A single tryptophan, large and flat, stands out in this binding site on lysin. Around it, helices, strands and loops offer a mix of nonpolar and charged side chains to a 67-residue minibinder.

Target: MIPDSQLKTPFKKRLKTNTIFIHAADTPSTMDIGWKEIHQWHVKDNGWAAIGYHVVIRRDGTIEAGRPLDAVGAHVASRNSDSVGICLIGGKGPFSAGPEAHYTKDQLVSLVAVIKELLGKYPGAEVLGHRNADPGKQCPSFDAKGWWAAISK

Starting binder: MFRFRVALTEVVVVASSDLSEVVAYQFERRRGGRVTDAEIEELARFLSEFFGQDYESKKRELRRLLR

Structure prediction before any mutation:
């Protein structure tokens, strides 16, 4: 979790949450990173105040905090003010119908639990992949919308 | 302490498990020995501060799950 003392400016508060977006870090399956590495990239390379995602899920399934959960994120242009972003470490390689080609079983266990928690906090929110809002992208390298629809029945 | 297994049955269990149960499971898998009170308090702070859960309630729950 990013301490308030490390923020350059306060985050803008998000007033509604219509969507939970699932993202890939677009990293090789062998790269064991988390929120700190992504935070460094987003600050250094993008000039952002902090990591753009709210939740990061490491290769071993560890759940890490990014931006405060009620903050406006930086993960889907035009949707940052009404969504939460979850980043799965991994996802480099070809698009697949299911997540198992890219993500560990421990990551998927954590992903399901985080989505369920967030749907409890934000009833009626949609669960989508980044690509569902950005047609040119493969992120998160699988059909997250279809996957969630299939397993949540 | 519960453990998740990678199988069809584990998928069904995960679908019914809450965030505290999954966090406890993932932490214990990473931790090779007994979980300390300080570690339990850190996990409870994570759940309370980030997800808005009640700290004392989550601390008690985690102690039960990780004992």
């Amino acid at each position: 979790m990013i301490p308030d003392s490390q923020l350059k400016t306060p985050f803008k508060k998000r007033l509604k949450t219509n969507t939970i977006f699932i993202h890939a870090a677009d990293t090789p399956s062998t790269m064991d990173i988390g929120w700190k590495e992504i935070h460094q990239w987003h600050v250094k390379d993008n000039g952002w105040a902090a990591i753009g995602y709210h939740v990061v899920i490491r290769r071993d399934g560890t759940i890490e905090a990014g931006r405060p959960l009620d903050a406006v994120g930086a993960h889907v242009a035009s949707r940052n003010s009404d969504s939460v972003g979850i980043c799965l470490i991994g996802g480099k390689g070809p698009f697949s119908a299911g997540p198992e080609a890219h993500y560990t079983k421990d990551q998927l266990v954590s992903l399901v639990a985080v989505i369920k928690e967030l749907l409890g906090k934000y009833p009626g929110a949609e669960v989508l992949g980044h690509r569902n809002a950005d047609p040119g992208k493969q992120c998160p390298s699988f059909d997250a919308k279809g996957w969630w629809a299939a397993i949540s029945k | 302490m519960f453990r998740f297994r990678v199988a069809l049955t584990e998928v069904v269990v995960v679908a019914s498990s809450d965030l505290s149960e999954v966090v406890a499971y993932q932490f214990e898998r990473r931790r090779g020995g007994r979980v300390t009170d300080a570690e339990i308090e850190e996990l409870a702070r994570f759940l309370s501060e980030f997800f808005g859960q009640d700290y004392e309630s989550k601390k008690r729950e985690l102690r039960r799950l990780l004992r």

All structures and binding outcomes here come from computation, and none has been measured. Each mutant is built on the best design so far and compared with it.

## Mutant 1: S16Y/R29Q

S16Y/R29Q is predicted to be harmless. Binder position 16 only grazes target Lys116 with either side chain, while neutral Gln29 gives up the salt bridge to target Asp106, apparently at little cost. The starting design stays.

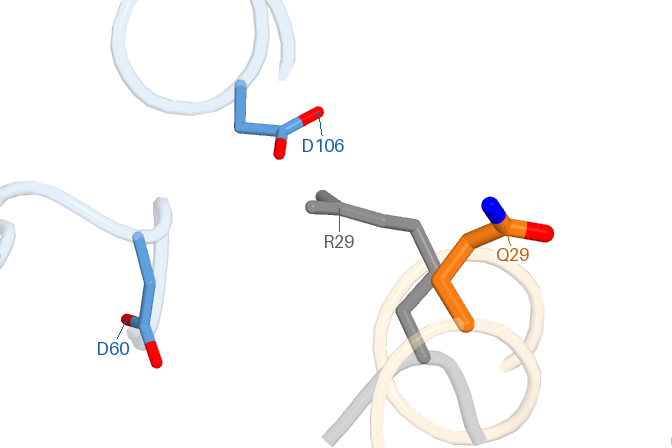
R29Q near target Asp60 and Asp106, with the old side chain gray, the new one orange and target residues blue. Only one of the repeated predictions is pictured each time, with dashes for its possible hydrogen bonds; the text counts only contacts that most of the models share.

## Mutant 2: L19G/F46L

L19G/F46L is predicted to weaken binding sharply, leaving no reliable bound structure. Binder Leu19 rested against target Ala113 and Glu117, and Phe46 against target Ile63 and Ala65. Both mutations remove nonpolar bulk, and glycine may also loosen the second helix.

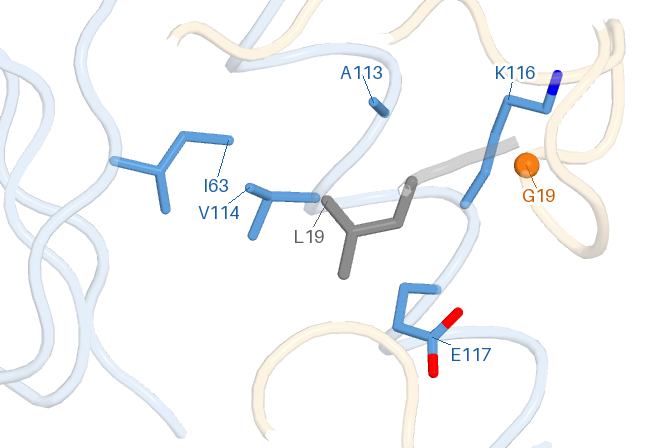
L19G overlaid on the earlier pose, near target Ala113 and Glu117.

## Mutant 3: R30K

R30K scores far below the starting design and cannot be placed with confidence. Binder Arg30 lay against target Thr62 and hydrogen-bonded to it. Lysine keeps the charge, so arginine's reach and flat, hydrogen-bonding tip probably matter.

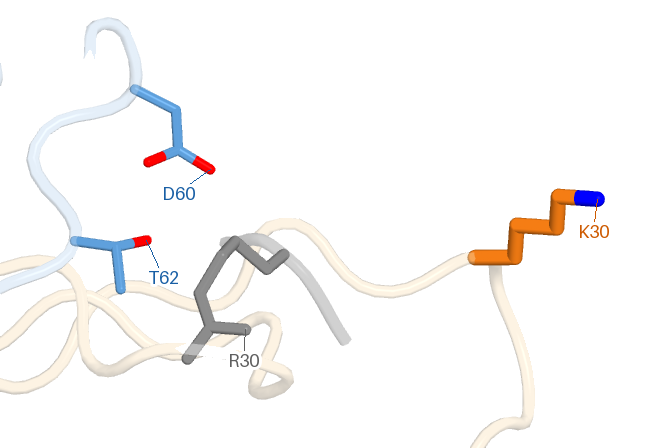
R30K overlaid on the earlier pose, near target Asp60 and Thr62.

## Mutant 4: F46Y

With F46Y, predicted affinity decreases. Binder Tyr46 still touches target Ile63 and hydrogen-bonds to its backbone, but loses target Ala65. Elsewhere, binder Arg30 gains a salt bridge to target Asp60 and binder Val6 leaves target Lys105. The new polar contacts seem not to repay the lost packing.

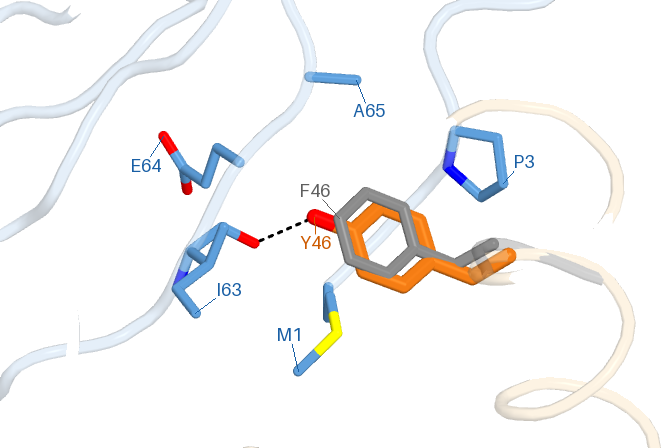
F46Y beside target Ile63, Glu64 and Ala65.

## Mutant 5: V14L/E49Y

V14L/E49Y is computed to be unfavorable. In the binder's first helix, Val14 touched target Val109 and Val112, whereas Leu14 keeps only Val109. Tyr49, in the third helix, finds a new contact with target Ile2. Either mutation could be responsible.

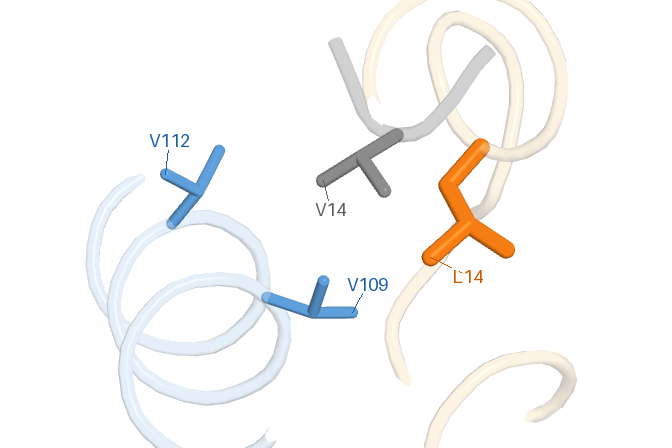
V14L beside target Val109 and Val112.

## Mutant 6: V14M/S17F

V14M/S17F is predicted to strengthen binding and becomes the best design so far. Binder Met14 touches target Val109 but loses Val112, and loop residue Phe17 keeps serine's backbone hydrogen bond to target Lys116. Binder Arg30 gains a salt bridge to target Asp60. The unsuccessful F46Y had that bridge too, so the contacts leave the gain unexplained.

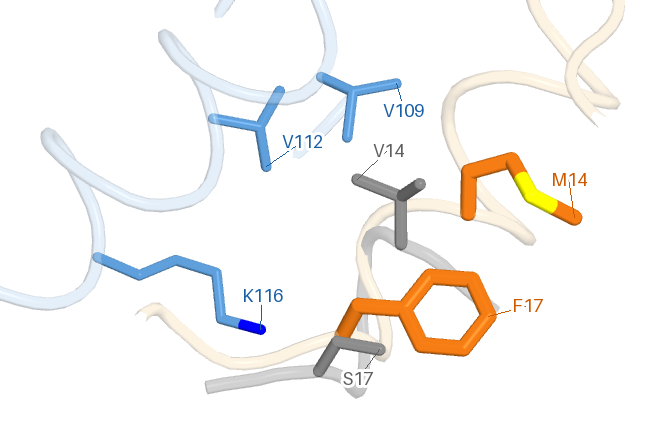
V14M/S17F with target Val109, Val112 and Lys116.

## Mutant 7: F46T/E49K/F51Y

Predicted affinity decreases steeply with F46T/E49K/F51Y, and no dependable pose emerges. Binder Phe46 had covered target Ile63, Phe51 had leaned on target Glu117, and Glu49 had no lasting partner. Making both aromatic positions more polar may be the trouble, though the charge reversal could contribute.

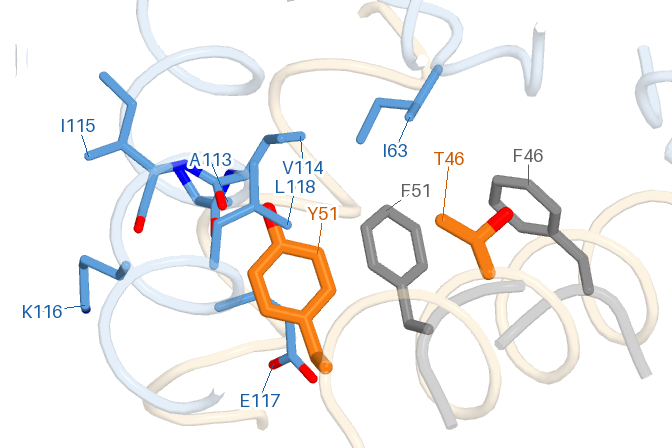
F46T and F51Y overlaid on the earlier pose, near target Ile63 and Glu117.

## Mutant 8: A15M

A15M is predicted to be helpful and is carried forward. Binder Met15 keeps alanine's backbone hydrogen bond to target Lys116, and now also nestles against Lys116, Trp148 and Ser152. Its long, flexible side chain seems to fill space beside the tryptophan that alanine could not reach. Binder Phe50 also picks up target His54.

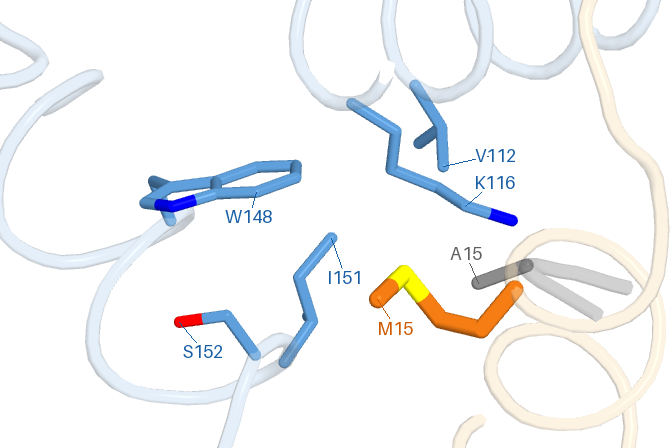
A15M among target Lys116, Trp148 and Ser152.

## Mutant 9: L19I/F46E

L19I/F46E scores about level with the best design so far and is not kept. Binder Ile19 trades target Ala113 for Ile63 and Val114 while keeping Glu117, and Glu46 loses hold of the target. Binder Phe51 gains target Leu69 and Lys121, but binder Gln26 loses contacts with target Gly61 and Asp106. The new packing may offset the missing ring.

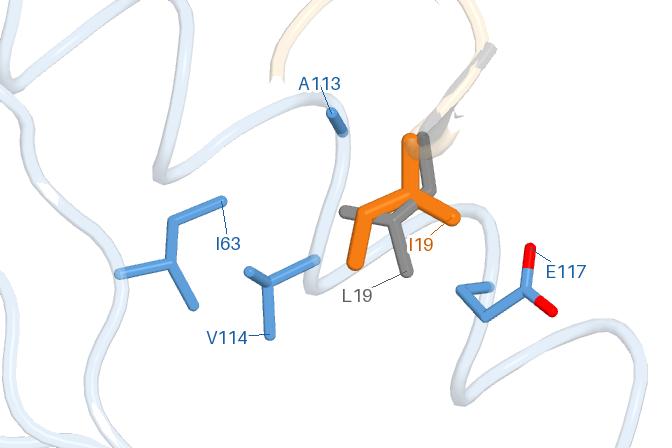
L19I among target Ile63, Ala113, Val114 and Glu117.

## Mutant 10: M15F/V22H

M15F/V22H is computed to be strongly unfavorable, with no trustworthy complex. A rigid ring at binder position 15 may not fit beside target Trp148 as methionine did. Equally, histidine may be too large and polar for the spot where binder Val22 met target Val109 and Ala113.

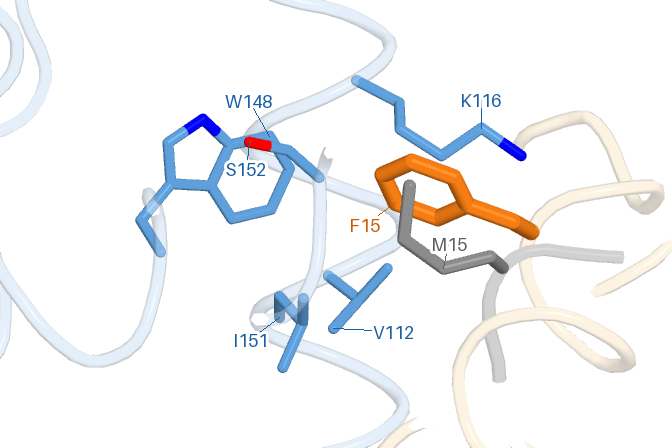
M15F near target Lys116, Trp148 and Ser152.

## Mutant 11: E10R/M14E

E10R/M14E is predicted to be very harmful. Binder Met14, which in the best design so far lies against target Leu108, Val109 and Val112, becomes a charge ill suited to that greasy patch. Binder Arg10 brings a like charge toward target Lys105. Neither holds a contact, the binder shifts, and packing with target Ile151, Thr62 and His54 is lost.

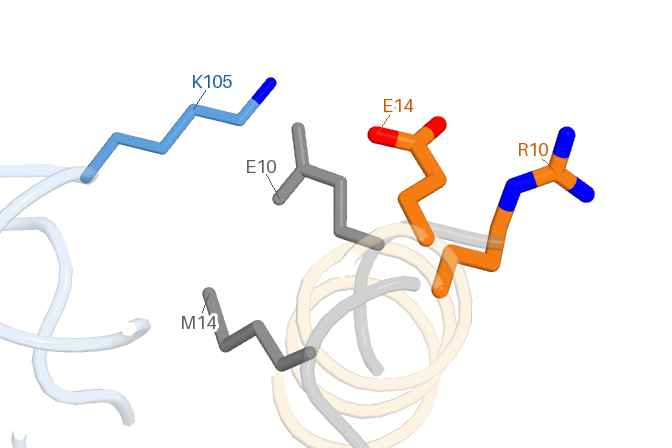
E10R/M14E near target Lys105, with the old binder overlaid on the new pose.

## Mutant 12: D18S/R29K

D18S/R29K scores above the best design so far and replaces it. Binder Lys29 preserves the salt bridge to target Asp106, and binder Tyr25 gains a hydrogen bond to that same aspartate. In the binder's loop, Ser18 merely brushes target Ala113, much as aspartate did. The extra bond may help, but neither mutation can be credited alone.

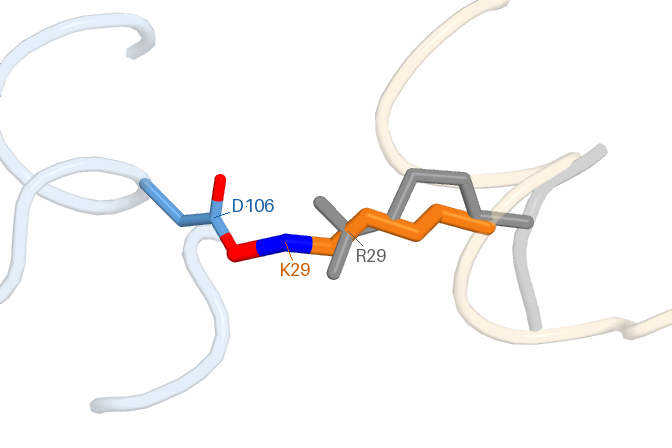
R29K beside target Asp106.

## Mutant 13: F46L

F46L alone is predicted to weaken binding. Binder Leu46 only skims target Ile63 and Ala65, where phenylalanine sat firmly on Ile63, and binder Tyr25 loses its bond to target Asp106. Leucine is nonpolar but perhaps too short to reach this strand.

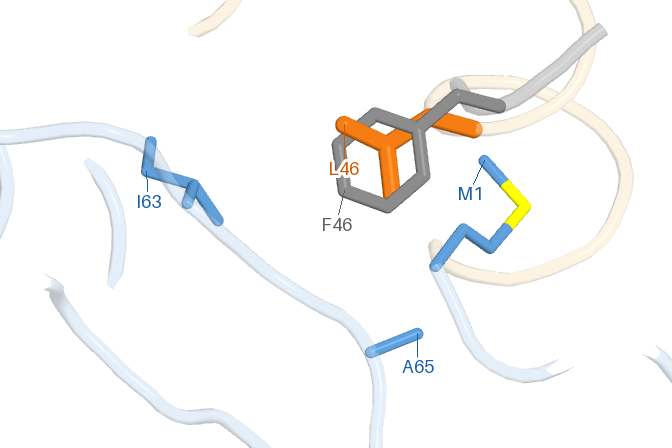
F46L near target Met1, Ile63 and Ala65.

## Mutant 14: V22P/R30L

V22P/R30L scores far below the best design so far, with no convincing placement. Proline probably distorts the binder's second helix where Val22 met target Val109, Ser110 and Ala113. Leucine, meanwhile, cannot supply the hydrogen bond from binder Arg30 to target Thr62.

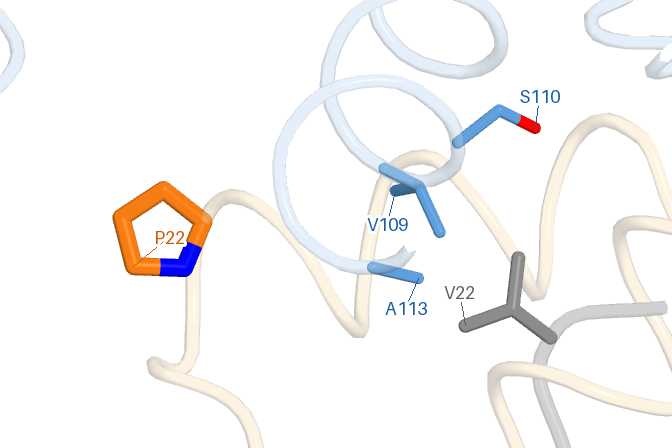
V22P overlaid on the earlier pose, near target Val109, Ser110 and Ala113.

## Mutant 15: Q26N/E39D/Q53L

With Q26N/E39D/Q53L, predicted affinity increases, and all three mutations are kept. The shorter binder Asn26 still bonds to target Ser110, but swaps a hydrogen bond to the Asp106 backbone for one to Gly61 and adds contact with Thr62. Binder Leu53 rests against target Glu117 in place of glutamine's hydrogen bond, and Asp39 has no steady partner. Binder Lys29 gains the target Asp60 backbone, while binder Val22 loses target Val109. A closer fit around target Gly61 is one possible reason.

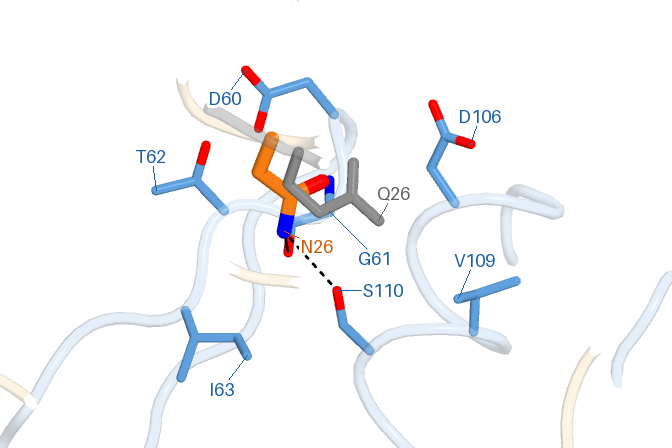
Q26N among target Gly61, Thr62, Asp106 and Ser110.

## Mutant 16: V22I/F46V

V22I/F46V is predicted to be harmful. Binder Ile22 adds target Val109 to its contacts, but the small Val46 abandons target Ile63 and Ala65, and binder Phe51 slips off target Glu117. The lost aromatic packing seems the likelier cause.

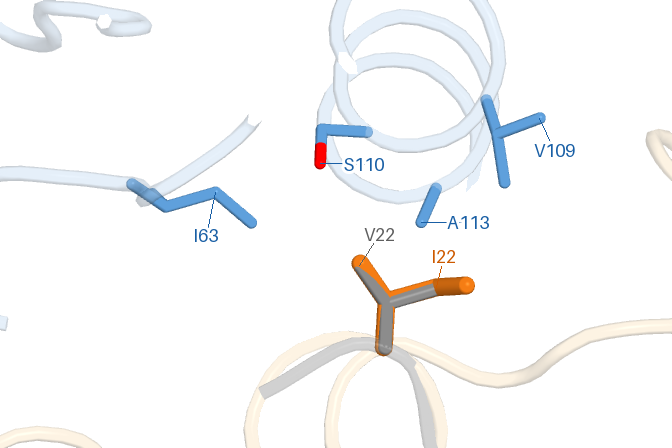
V22I beside target Val109, Ser110 and Ala113.

## Mutant 17: K29R/F46H

K29R/F46H is computed to be unfavorable. Binder Arg29 keeps the salt bridge to target Asp106 but drops the bond to the Asp60 backbone. Binder His46, a smaller and more polar ring, loses target Ile63 and Ala65. Either loss could matter.

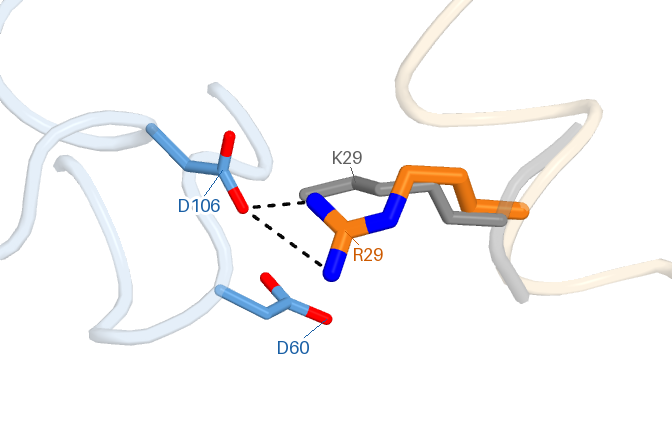
K29R near target Asp60 and Asp106.

## Mutant 18: Y25H

Y25H leaves predicted affinity about unchanged and is not kept. Binder His25 gives up tyrosine's hydrogen bond to target Asp106, while binder Met15 adds contact with target Ile151. That bond appears dispensable here.

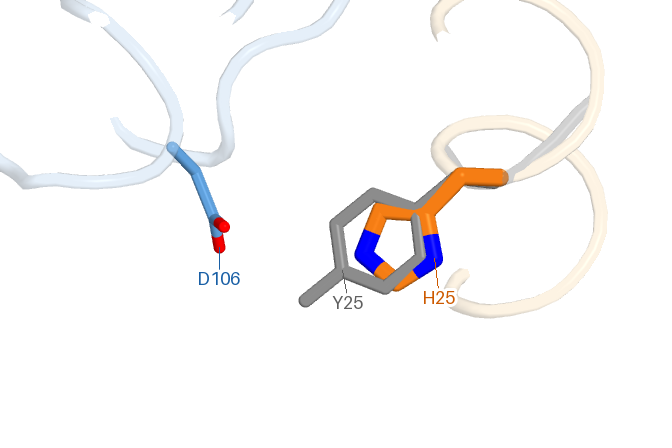
Y25H beside target Asp106.

## What the target wants

The best design overall is mutant 15, which carries V14M/A15M/S17F/D18S/Q26N/R29K/E39D/Q53L. It is predicted to bind far more strongly than the start, with a confidently modelled interface.

Final binder: MFRFRVALTEVVVMMSFSLSEVVAYNFEKRRGGRVTDADIEELARFLSEFFGLDYESKKRELRRLLR

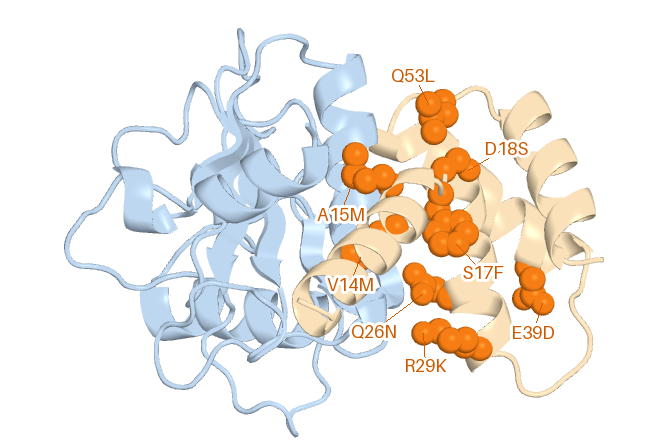
The final complex, with the target pale blue, the binder pale orange and side chains that differ from the start as orange spheres.

The predictions favor nonpolar side chains along the target's helices. Binder Met15 beside target Trp148 is the only gain isolated by a single mutation. Methionine at binder position 14 faces target Leu108 and Val109, and aliphatic residues at 19 and 22 cover the area around target Ala113. The binder's backbone at 15 and 17 holds target Lys116.

In the binder's second helix, the predictions favor polar residues: Arg30 for target Thr62, where even lysine fares badly, and, less certainly, Asn26 and Lys29 for the target's Asp60 and Gly61 backbone, Asp106 and Ser110. In the third helix, Phe46 suits target Ile63 and Ala65, alongside binder Phe50 and Phe51, which reach target Leu69 and Glu117 respectively.

The predictions argue against replacing binder Arg30, and against smaller or more polar residues at 46, where a replacement breaks even only alongside L19I. Glycine or proline in the second helix, a charge at 14 and rings at 15 or 22 also look risky, although each appears only together with another mutation.